Side-chain edits to an antibody Fv modelled against a RanBD1 domain-containing protein

A tryptophan on a beta strand was the most distinctive residue of the site, offering a broad ring for packing and a nitrogen for hydrogen bonding. It belonged to a RanBD1 domain-containing protein from Agaricomycetes, the target of an antibody Fv. All structures and binding outcomes were computed predictions, not measurements.

Target sequence: MRVKKRQINPAYKVDTTTVVLTGEEDEETIHQVLGKLYVLLLPQNKWTERGTGQLRLNVRRFGGGGARLLMRKEAVLTVILDVTLFPGMKCFLAQDPRYIRFNAIEEGVTIHYSLRW

Starting design: VH: QVQLVQSGGEVKKPGASVKVSCKASGYTDDFAFYSWVRQAPGQGLEWMGWIYPLSGITNYEQKFQGRVTMTTDTSTGTAYMELRSLTSDDTAVYYCARGGWESEEPFSDQLMEVWGQGTTVTVSS VL: DIQLTQSPDSLAVSLGERATINCKSSQSLYDSDNKINYLAWYQQKPGQPPKLLIYWASKRASGVPDRFSGSGSGTDFTLTISSLQAEDVAVYYCQQSYDGVYTFGGGTKVDIK

Computed backbone of the complex, before any changes:
Amino acid sequence: MRVKKRQINPAYKVDTTTVVLTGEEDEETIHQVLGKLYVLLLPQNKWTERGTGQLRLNVRRFGGGGARLLMRKEAVLTVILDVTLFPGMKCFLAQDPRYIRFNAIEEGVTIHYSLRW
Amino acid sequence: QVQLVQSGGEVKKPGASVKVSCKASGYTDDFAFYSWVRQAPGQGLEWMGWIYPLSGITNYEQKFQGRVTMTTDTSTGTAYMELRSLTSDDTAVYYCARGGWESEEPFSDQLMEVWGQGTTVTVSS
Amino acid sequence: DIQLTQSPDSLAVSLGERATINCKSSQSLYDSDNKINYLAWYQQKPGQPPKLLIYWASKRASGVPDRFSGSGSGTDFTLTISSLQAEDVAVYYCQQSYDGVYTFGGGTKVDIK
Repeated sequence: MRVKKRQINPAYKVDTTTVVLTGEEDEETIHQVLGKLYVLLLPQNKWTERGTGQLRLNVRRFGGGGARLLMRKEAVLTVILDVTLFPGMKCFLAQDPRYIRFNAIEEGVTIHYSLRW
Repeated sequence: QVQLVQSGGEVKKPGASVKVSCKASGYTDDFAFYSWVRQAPGQGLEWMGWIYPLSGITNYEQKFQGRVTMTTDTSTGTAYMELRSLTSDDTAVYYCARGGWESEEPFSDQLMEVWGQGTTVTVSS
Repeated sequence: DIQLTQSPDSLAVSLGERATINCKSSQSLYDSDNKINYLAWYQQKPGQPPKLLIYWASKRASGVPDRFSGSGSGTDFTLTISSLQAEDVAVYYCQQSYDGVYTFGGGTKVDIK
């Protein structure tokens, strides 16, 4: 799904009803896949399911911005993953190719994720 | 296949420290926990703690808190365990162990599937 | 910490007969989210490091003969050797990994009668 560039037509009436903003309005999803997200809980050394939904690889449409991985939980649509891609980010296929492992840095802390697709 | 090779045995005096190395070779990845387990002569296995190399996060058994430091050098694939303020009660064989790559599930990387050969540390006056 | 109690401390079994080792945990090792019992079994022969036999209560590790089986859930677990072989003379340990702090049972020595 692609959001087209917004154009303002002078003859168009502006609806004052609040539009629900997702935060993706200036982004293009260049890849997406349905999957189940797990997070490694430390020091419990336990993988915990965070939810199922569409994992999206989003890039900014304008301004040479970065890219991010975004994922919303099915049904409730809460954000369960929002990770900016960075040069040191590790992303590996597990031995079972249905699983991808990757890490992110959130508020200075490394968080470890696994995605089953 | 992953192999773990540990540093050689050591003889130490009470009050000293020891640092044991554990080098991984063959197929490895960065997603395995390293545990350290010791065994005193004629005794059972005693888990000391683990380290997760990607984050550097450790979890130590309460008995060793304050005396043990576990580290890794991911560029060389080597794990280290340092035990300080040694007493004769620390005389033991020290093993490193890590998860293998055999499991099909993400929940298996904390298993102690591959073991080093052990390092004998003798603490005597 | 979660305590593991193995029984018996030792047993002697005739070649070809069944050996049964029990492990009791002070609290449940079952994680309902992952549907995993975080209990493993190890074999250790003299002068050797431990060898993983069984993980998640009932799954055999790679290369482990099918005469070794694990069963149980929650707090009560069993290792069974269906037909004891001479090479099975060893000490056997259970181990839990439920909450990031691992513990071992005290071990069970298995000998040929």

Binder residues carry HC or LC for the heavy or light chain, and unprefixed residues are the target's. Numbering is sequential along each chain. Each trial was built on and compared with the reference, the best design so far, and its edits were kept only where stated.

Trial 1 changed HC tryptophan 101 to phenylalanine and HC glutamate 105 to aspartate. The tryptophan had rested on Gln95 with a backbone hydrogen bond, while the glutamate had no stable partner. The edits were predicted to leave binding about unchanged. HC Phe101 lost Gln95 and HC Asp105 formed a salt bridge with Arg116, possibly an even exchange.

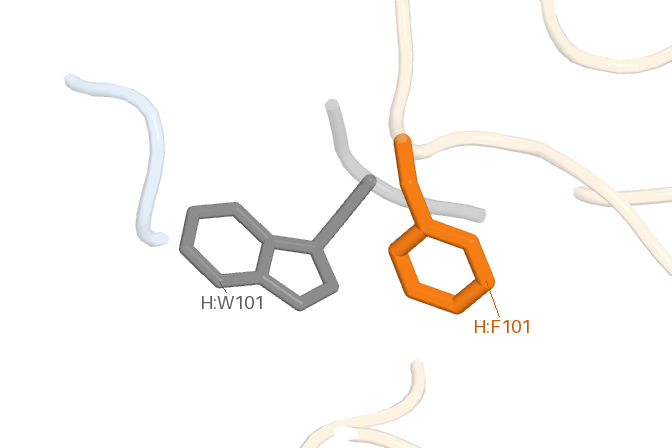
HC tryptophan 101 to phenylalanine, with the old binder overlaid on the new pose, the old side chain gray and the new orange; target residues, blue elsewhere, were too distant to draw. Each close-up shows one of several predicted models, with close polar atoms joined by dashes; the description keeps to bonds found in a majority of the models.

Trial 2 changed HC phenylalanine 31 to tyrosine, HC proline 106 to phenylalanine and LC aspartate 99 to glutamate. The original phenylalanine had contacted Phe92 and Arg101, the proline had met Tyr99, and the aspartate had grazed Pro43 and Gln44. Affinity was estimated to be close to that of the reference. The two conservative edits altered little. HC Phe106 reached Tyr38, Trp47, Tyr99, Arg101 and Ser114, but HC Asp109 lost its hydrogen bond to Trp47, perhaps cancelling the gain.

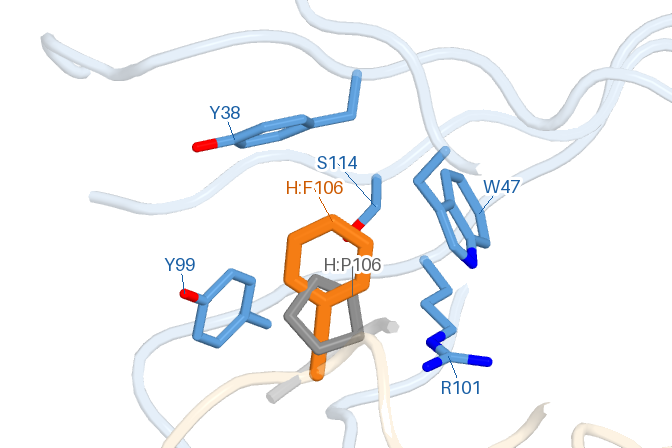
HC proline 106 to phenylalanine, with target Tyr38, Trp47, Tyr99, Arg101 and Ser114.

Trial 3 changed LC tyrosine 98 to glutamine in CDR-L3, where the ring had brushed Gln44 and Lys46. This left a binder predicted to be about equally good. The glutamine hydrogen bonded to Lys46, a gain that the cost of removing water from polar groups may have offset.

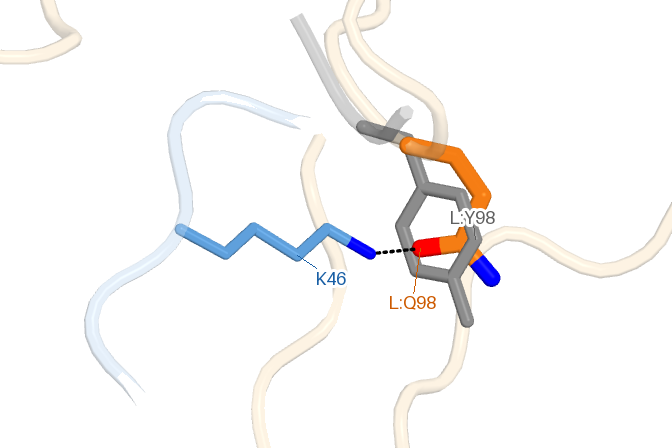
LC tyrosine 98 to glutamine, with target Lys46.

Trial 4 tried HC leucine 54 to glutamine, at a CDR-H2 position lying against Lys90 and His112. Modelled binding held steady. The amide hydrogen bonded to Asn103, apparently compensating for the lost packing.

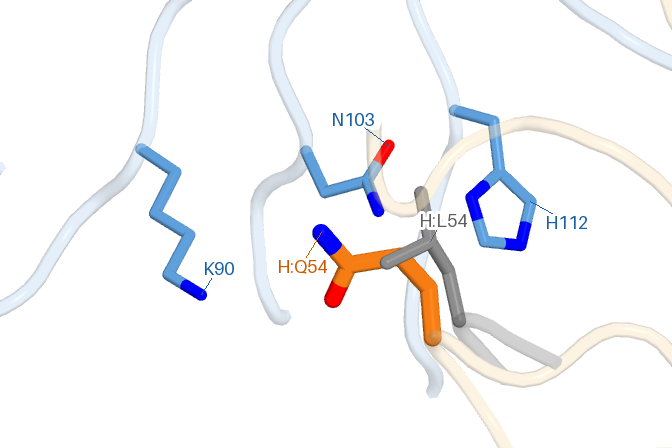
HC leucine 54 to glutamine, with target Lys90, Asn103 and His112.

Trial 5 changed HC serine 103 to phenylalanine, at a CDR-H3 position without lasting target contact. The edit was predicted to make little difference to binding. The ring only skimmed Gln95 and Asp96, probably burying little surface. HC Pro106 gained packing with Trp47 and Ser114, while LC Asp31 lost its salt bridge to Lys46.

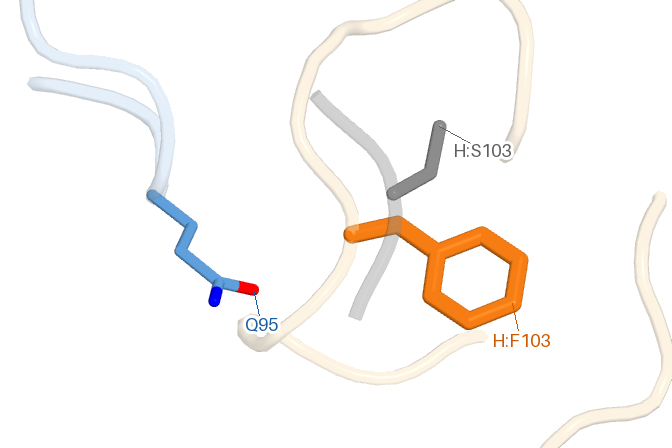
HC serine 103 to phenylalanine, with target Gln95.

Trial 6 changed HC aspartate 30 to tryptophan and HC glutamate 102 to asparagine. The aspartate had formed a salt bridge with Lys90, and the glutamate a backbone hydrogen bond to Gln95. Estimated affinity stayed near that of the reference. The tryptophan found no consistent partner and the asparagine scarcely reached Gln95, suggesting that neither original interaction was essential.

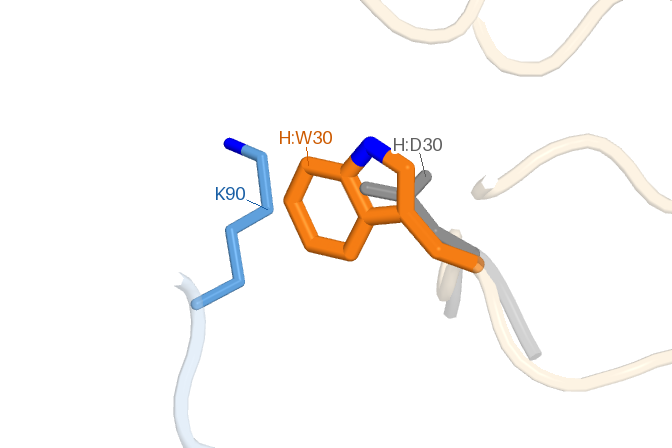
HC aspartate 30 to tryptophan, with target Lys90.

Trial 7 changed HC leucine 54 to tyrosine, HC aspartate 109 to tyrosine and LC asparagine 34 to arginine. The leucine had contacted Lys90 and His112, the aspartate had bonded to Trp47 and Arg101, and the asparagine to the Trp47 backbone. The edits left a far weaker predicted binder. It could not be placed reliably on the target, so contacts offered no explanation. Three larger side chains may have crowded the interface, but none could be blamed individually.

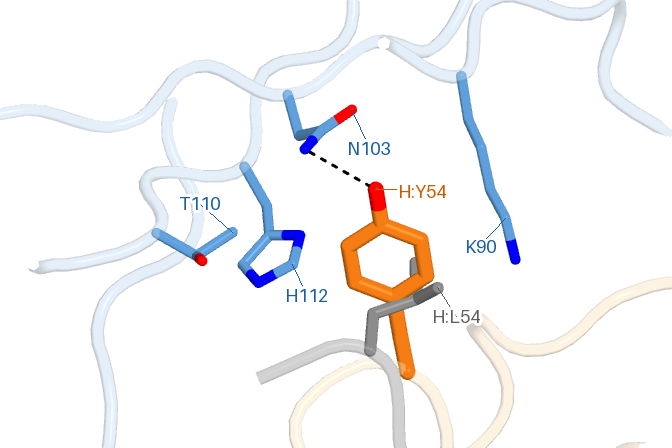
HC leucine 54 to tyrosine, with target Lys90, Asn103, Thr110 and His112.

Trial 8 tried HC tryptophan 101 to phenylalanine alone, again replacing the ring that lay on Gln95. Modelled binding rose, and this variant became the reference. The phenylalanine hardly met Gln95, but HC Glu105 gained packing with Asp96, a backbone hydrogen bond to Tyr99 and a salt bridge with Arg101. The smaller ring probably let CDR-H3 settle differently. Trial 1 differed only by aspartate at HC 105, suggesting that the gain needed glutamate's longer reach.

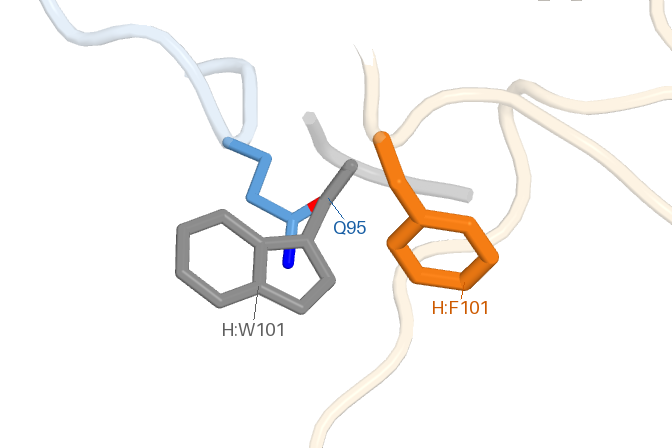
HC tryptophan 101 to phenylalanine, with target Gln95 and the old binder overlaid on the new pose.

Trial 9 changed HC proline 106 to glycine and HC phenylalanine 107 to tyrosine. The proline had engaged Trp47, Tyr99 and Ser114, and the phenylalanine Tyr38 and Trp47. The pair was predicted to weaken binding. The tyrosine added Tyr99, but the glycine kept only a glancing contact, and HC Glu105 lost Asp96 and Arg101. A loop loosened by glycine was a plausible cause, though the edits were not separated.

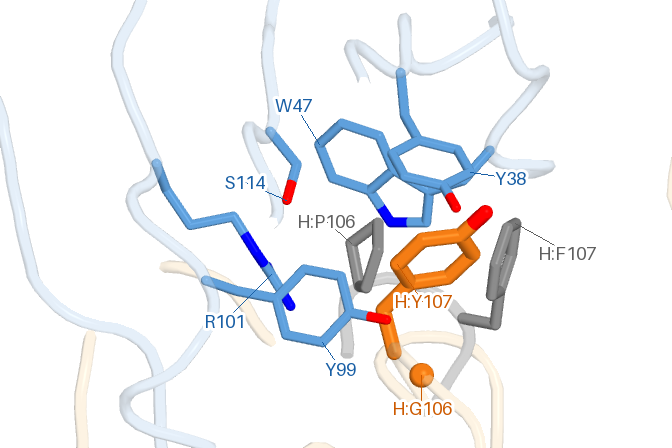
HC proline 106 to glycine and HC phenylalanine 107 to tyrosine, overlaid on the new pose with target Tyr38, Trp47, Tyr99, Arg101 and Ser114.

Trial 10 changed HC glycine 100 to serine and LC serine 97 to glutamine, at positions that had grazed Gln95 and Asn45, respectively. Affinity was estimated to be lower than that of the reference. Neither new residue held a target contact, and HC Glu105 lost Asp96, Tyr99 and Arg101. Added bulk at either position may have displaced CDR-H3.

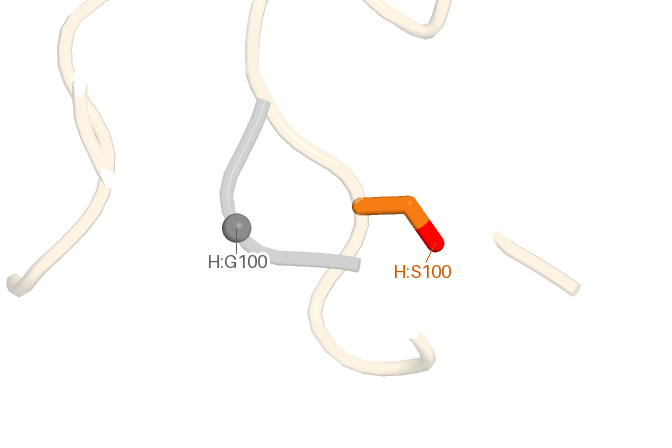
HC glycine 100 to serine, overlaid on the new pose, with no target residue near enough to draw.

Trial 11 changed HC tyrosine 52 to isoleucine and HC proline 106 to phenylalanine. The tyrosine had lain against Leu40 and His112, and the proline against Trp47, Tyr99 and Ser114. The resulting binder was predicted to be about as good as the reference. HC Ile52 met Leu42 and His112, and HC Phe106 met Tyr38. Neighbouring contacts were both gained and lost, apparently exchanging one packing arrangement for a comparable one.

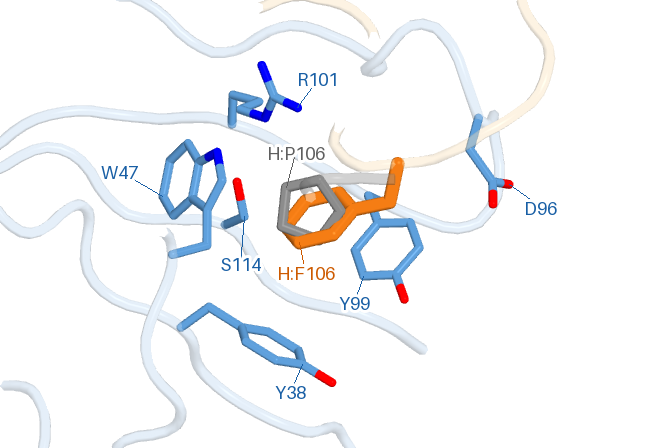
HC proline 106 to phenylalanine, with target Tyr38, Trp47, Asp96, Tyr99, Arg101 and Ser114.

Trial 12 tried LC glycine 100 to methionine, where the glycine had shared a backbone-to-backbone hydrogen bond with Gln44. Modelled binding dropped sharply. The methionine lay against Pro43 and Gln44, and HC Gln110 gained contacts with Asn45, but the bond to Gln44 disappeared. Having no side chain, glycine probably allowed a close backbone approach that extra packing could not replace.

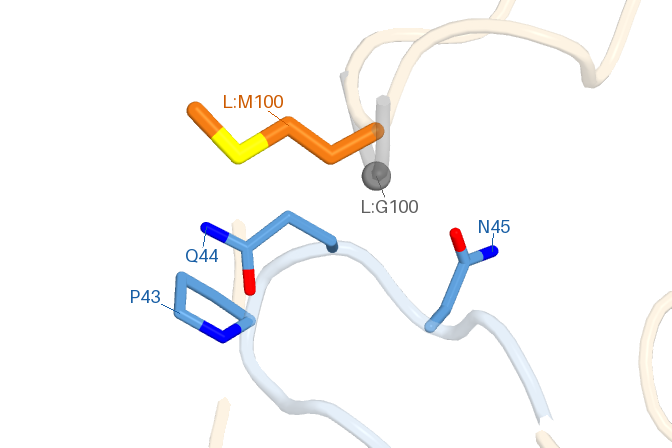
LC glycine 100 to methionine, with target Pro43, Gln44 and Asn45.

Trial 13 changed HC aspartate 109 to tryptophan, replacing a residue that had hydrogen bonded to Trp47 and formed a salt bridge with Arg101. The edit was predicted to weaken binding. The indole covered Trp47, Tyr99, Arg101 and Ser114, yet both polar interactions vanished, as did the bridge from HC Glu105 to Arg101. That positively charged arginine probably favored an acidic partner over a large ring.

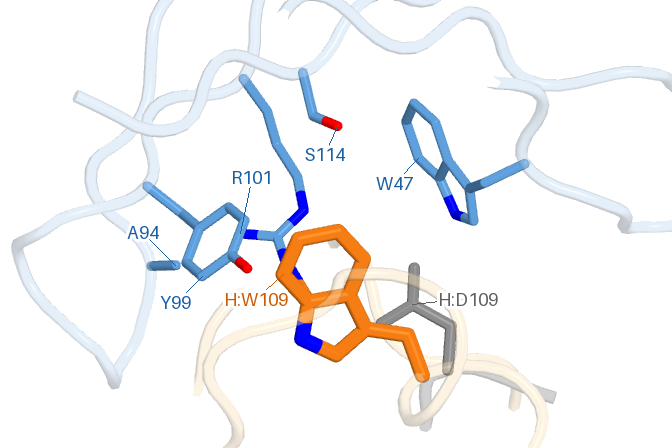
HC aspartate 109 to tryptophan, with target Trp47, Ala94, Tyr99, Arg101 and Ser114.

Trial 14 changed HC isoleucine 57 to leucine, where CDR-H2 rested on Leu42. Estimated affinity fell below that of the reference. The Leu42 contact remained, while HC Glu105 lost Asp96, Tyr99 and Arg101. The local contacts did not explain this, although altered branching may have shifted the pose.

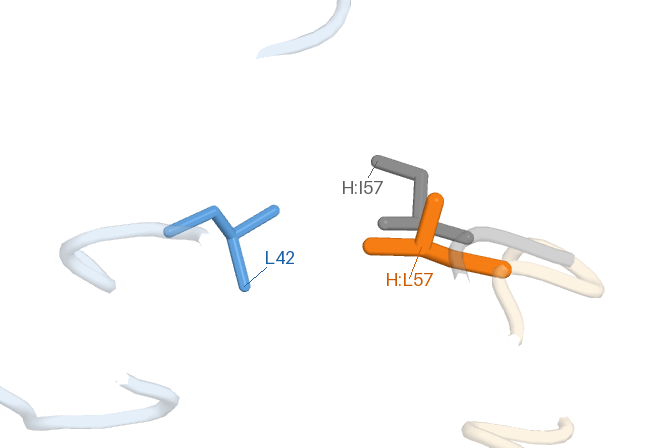
HC isoleucine 57 to leucine, with target Leu42.

Trial 15 changed HC glutamate 104 to aspartate, HC phenylalanine 107 to methionine and HC glutamine 110 to asparagine. The glutamate had lacked a stable partner, the phenylalanine had contacted Tyr38 and Trp47, and the glutamine had brushed Asn45. These edits left a stronger predicted binder, which became the reference. HC Asp104 grazed Tyr99, HC Met107 kept both aromatic partners, and HC Asn110 settled against Asn45 and hydrogen bonded to its backbone. HC Asp109 also gained packing with Trp47. Shorter or more pliable side chains may have improved the fit, but no edit could be credited alone.

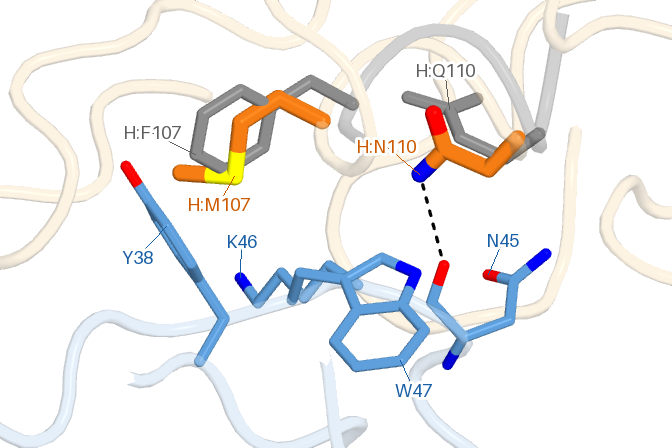
HC phenylalanine 107 to methionine and HC glutamine 110 to asparagine, with target Tyr38, Asn45, Lys46 and Trp47.

Trial 16 tried HC phenylalanine 31 to serine with HC phenylalanine 101 to serine. The first ring had contacted Phe92, Ala94 and Arg101, and the second had skimmed Gln95. Modelled binding rose, and both edits entered the reference. HC Ser31 retained Phe92 and a backbone hydrogen bond to Arg101, while HC Ser101 made no lasting contact. HC Thr28 now bonded to Gln95 and HC Asp29 met Phe92, although HC Pro106 left Trp47 and Tyr99. Removing one or both rings may have let CDR-H1 approach more closely.

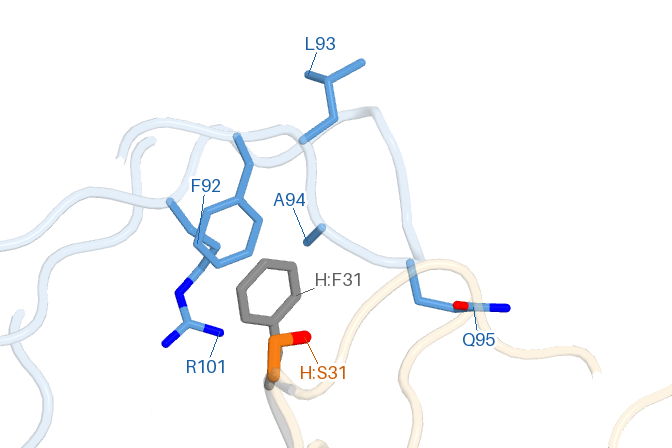
HC phenylalanine 31 to serine, with target Phe92, Leu93, Ala94, Gln95 and Arg101.

Trial 17 changed HC serine 55 to phenylalanine, at a CDR-H2 position just within reach of His112. The edit was predicted to weaken binding. The ring lay against Trp47 and His112, and HC Tyr52 also reached Trp47, but CDR-H1 lost packing with Phe92 and a backbone bond to Gln95. The binder appeared to have shifted at that loop's expense.

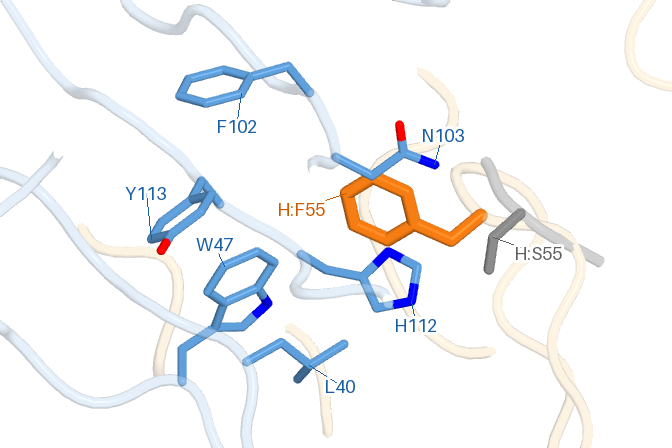
HC serine 55 to phenylalanine, overlaid on the new pose with target Leu40, Trp47, Phe102, Asn103, His112 and Tyr113.

The best design came from trial 16 and was predicted to bind far better than the start, with moderate confidence in its modelled interface. It differed from the start by HC Ser31, HC Ser101, HC Asp104, HC Met107 and HC Asn110.

Final design: VH: QVQLVQSGGEVKKPGASVKVSCKASGYTDDSAFYSWVRQAPGQGLEWMGWIYPLSGITNYEQKFQGRVTMTTDTSTGTAYMELRSLTSDDTAVYYCARGGSESDEPMSDNLMEVWGQGTTVTVSS VL: DIQLTQSPDSLAVSLGERATINCKSSQSLYDSDNKINYLAWYQQKPGQPPKLLIYWASKRASGVPDRFSGSGSGTDFTLTISSLQAEDVAVYYCQQSYDGVYTFGGGTKVDIK

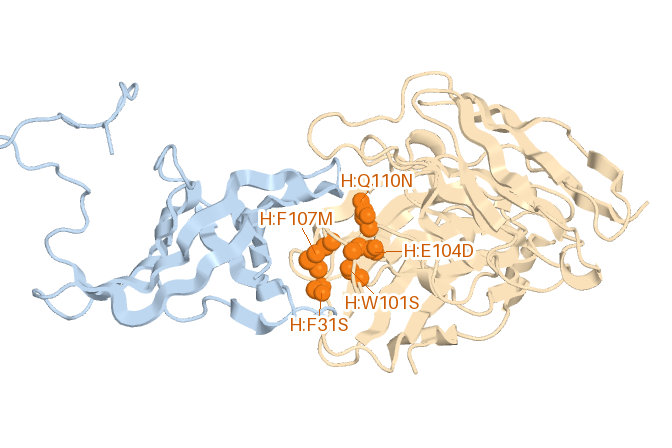
The final complex, with the target pale blue, the binder pale orange and side chains that differ from the start as orange spheres.

The predictions favored a CDR-H3 that met the target's basic residues with acids and its aromatic residues with nonpolar packing. HC Asp109 engaged Trp47 and Arg101, HC Glu105 ended up bridging Lys36 and Arg116, and HC Pro106 and HC Met107 together covered Tyr38, Trp47 and Tyr99. Aromatic HC Phe33, HC Trp50 and HC Tyr52 lay along the stretch from Leu40 to Asn45. Polar HC Asn110 and LC Tyr102 bonded to Asn45, and acidic LC Asp31 paired with Lys46, though most of these positions were never varied alone. Small residues at HC 31 and HC 101 were favored as a pair, with CDR-H1 resting on Phe92 and Gln95.

The predictions also favored keeping glycine at LC 100, isoleucine at HC 57, serine at HC 55 and aspartate at HC 109. They disfavored glycine at HC 106 combined with tyrosine at HC 107, and joint enlargement of HC 100 and LC 97. Bulky replacements often added contacts, but none improved predicted binding.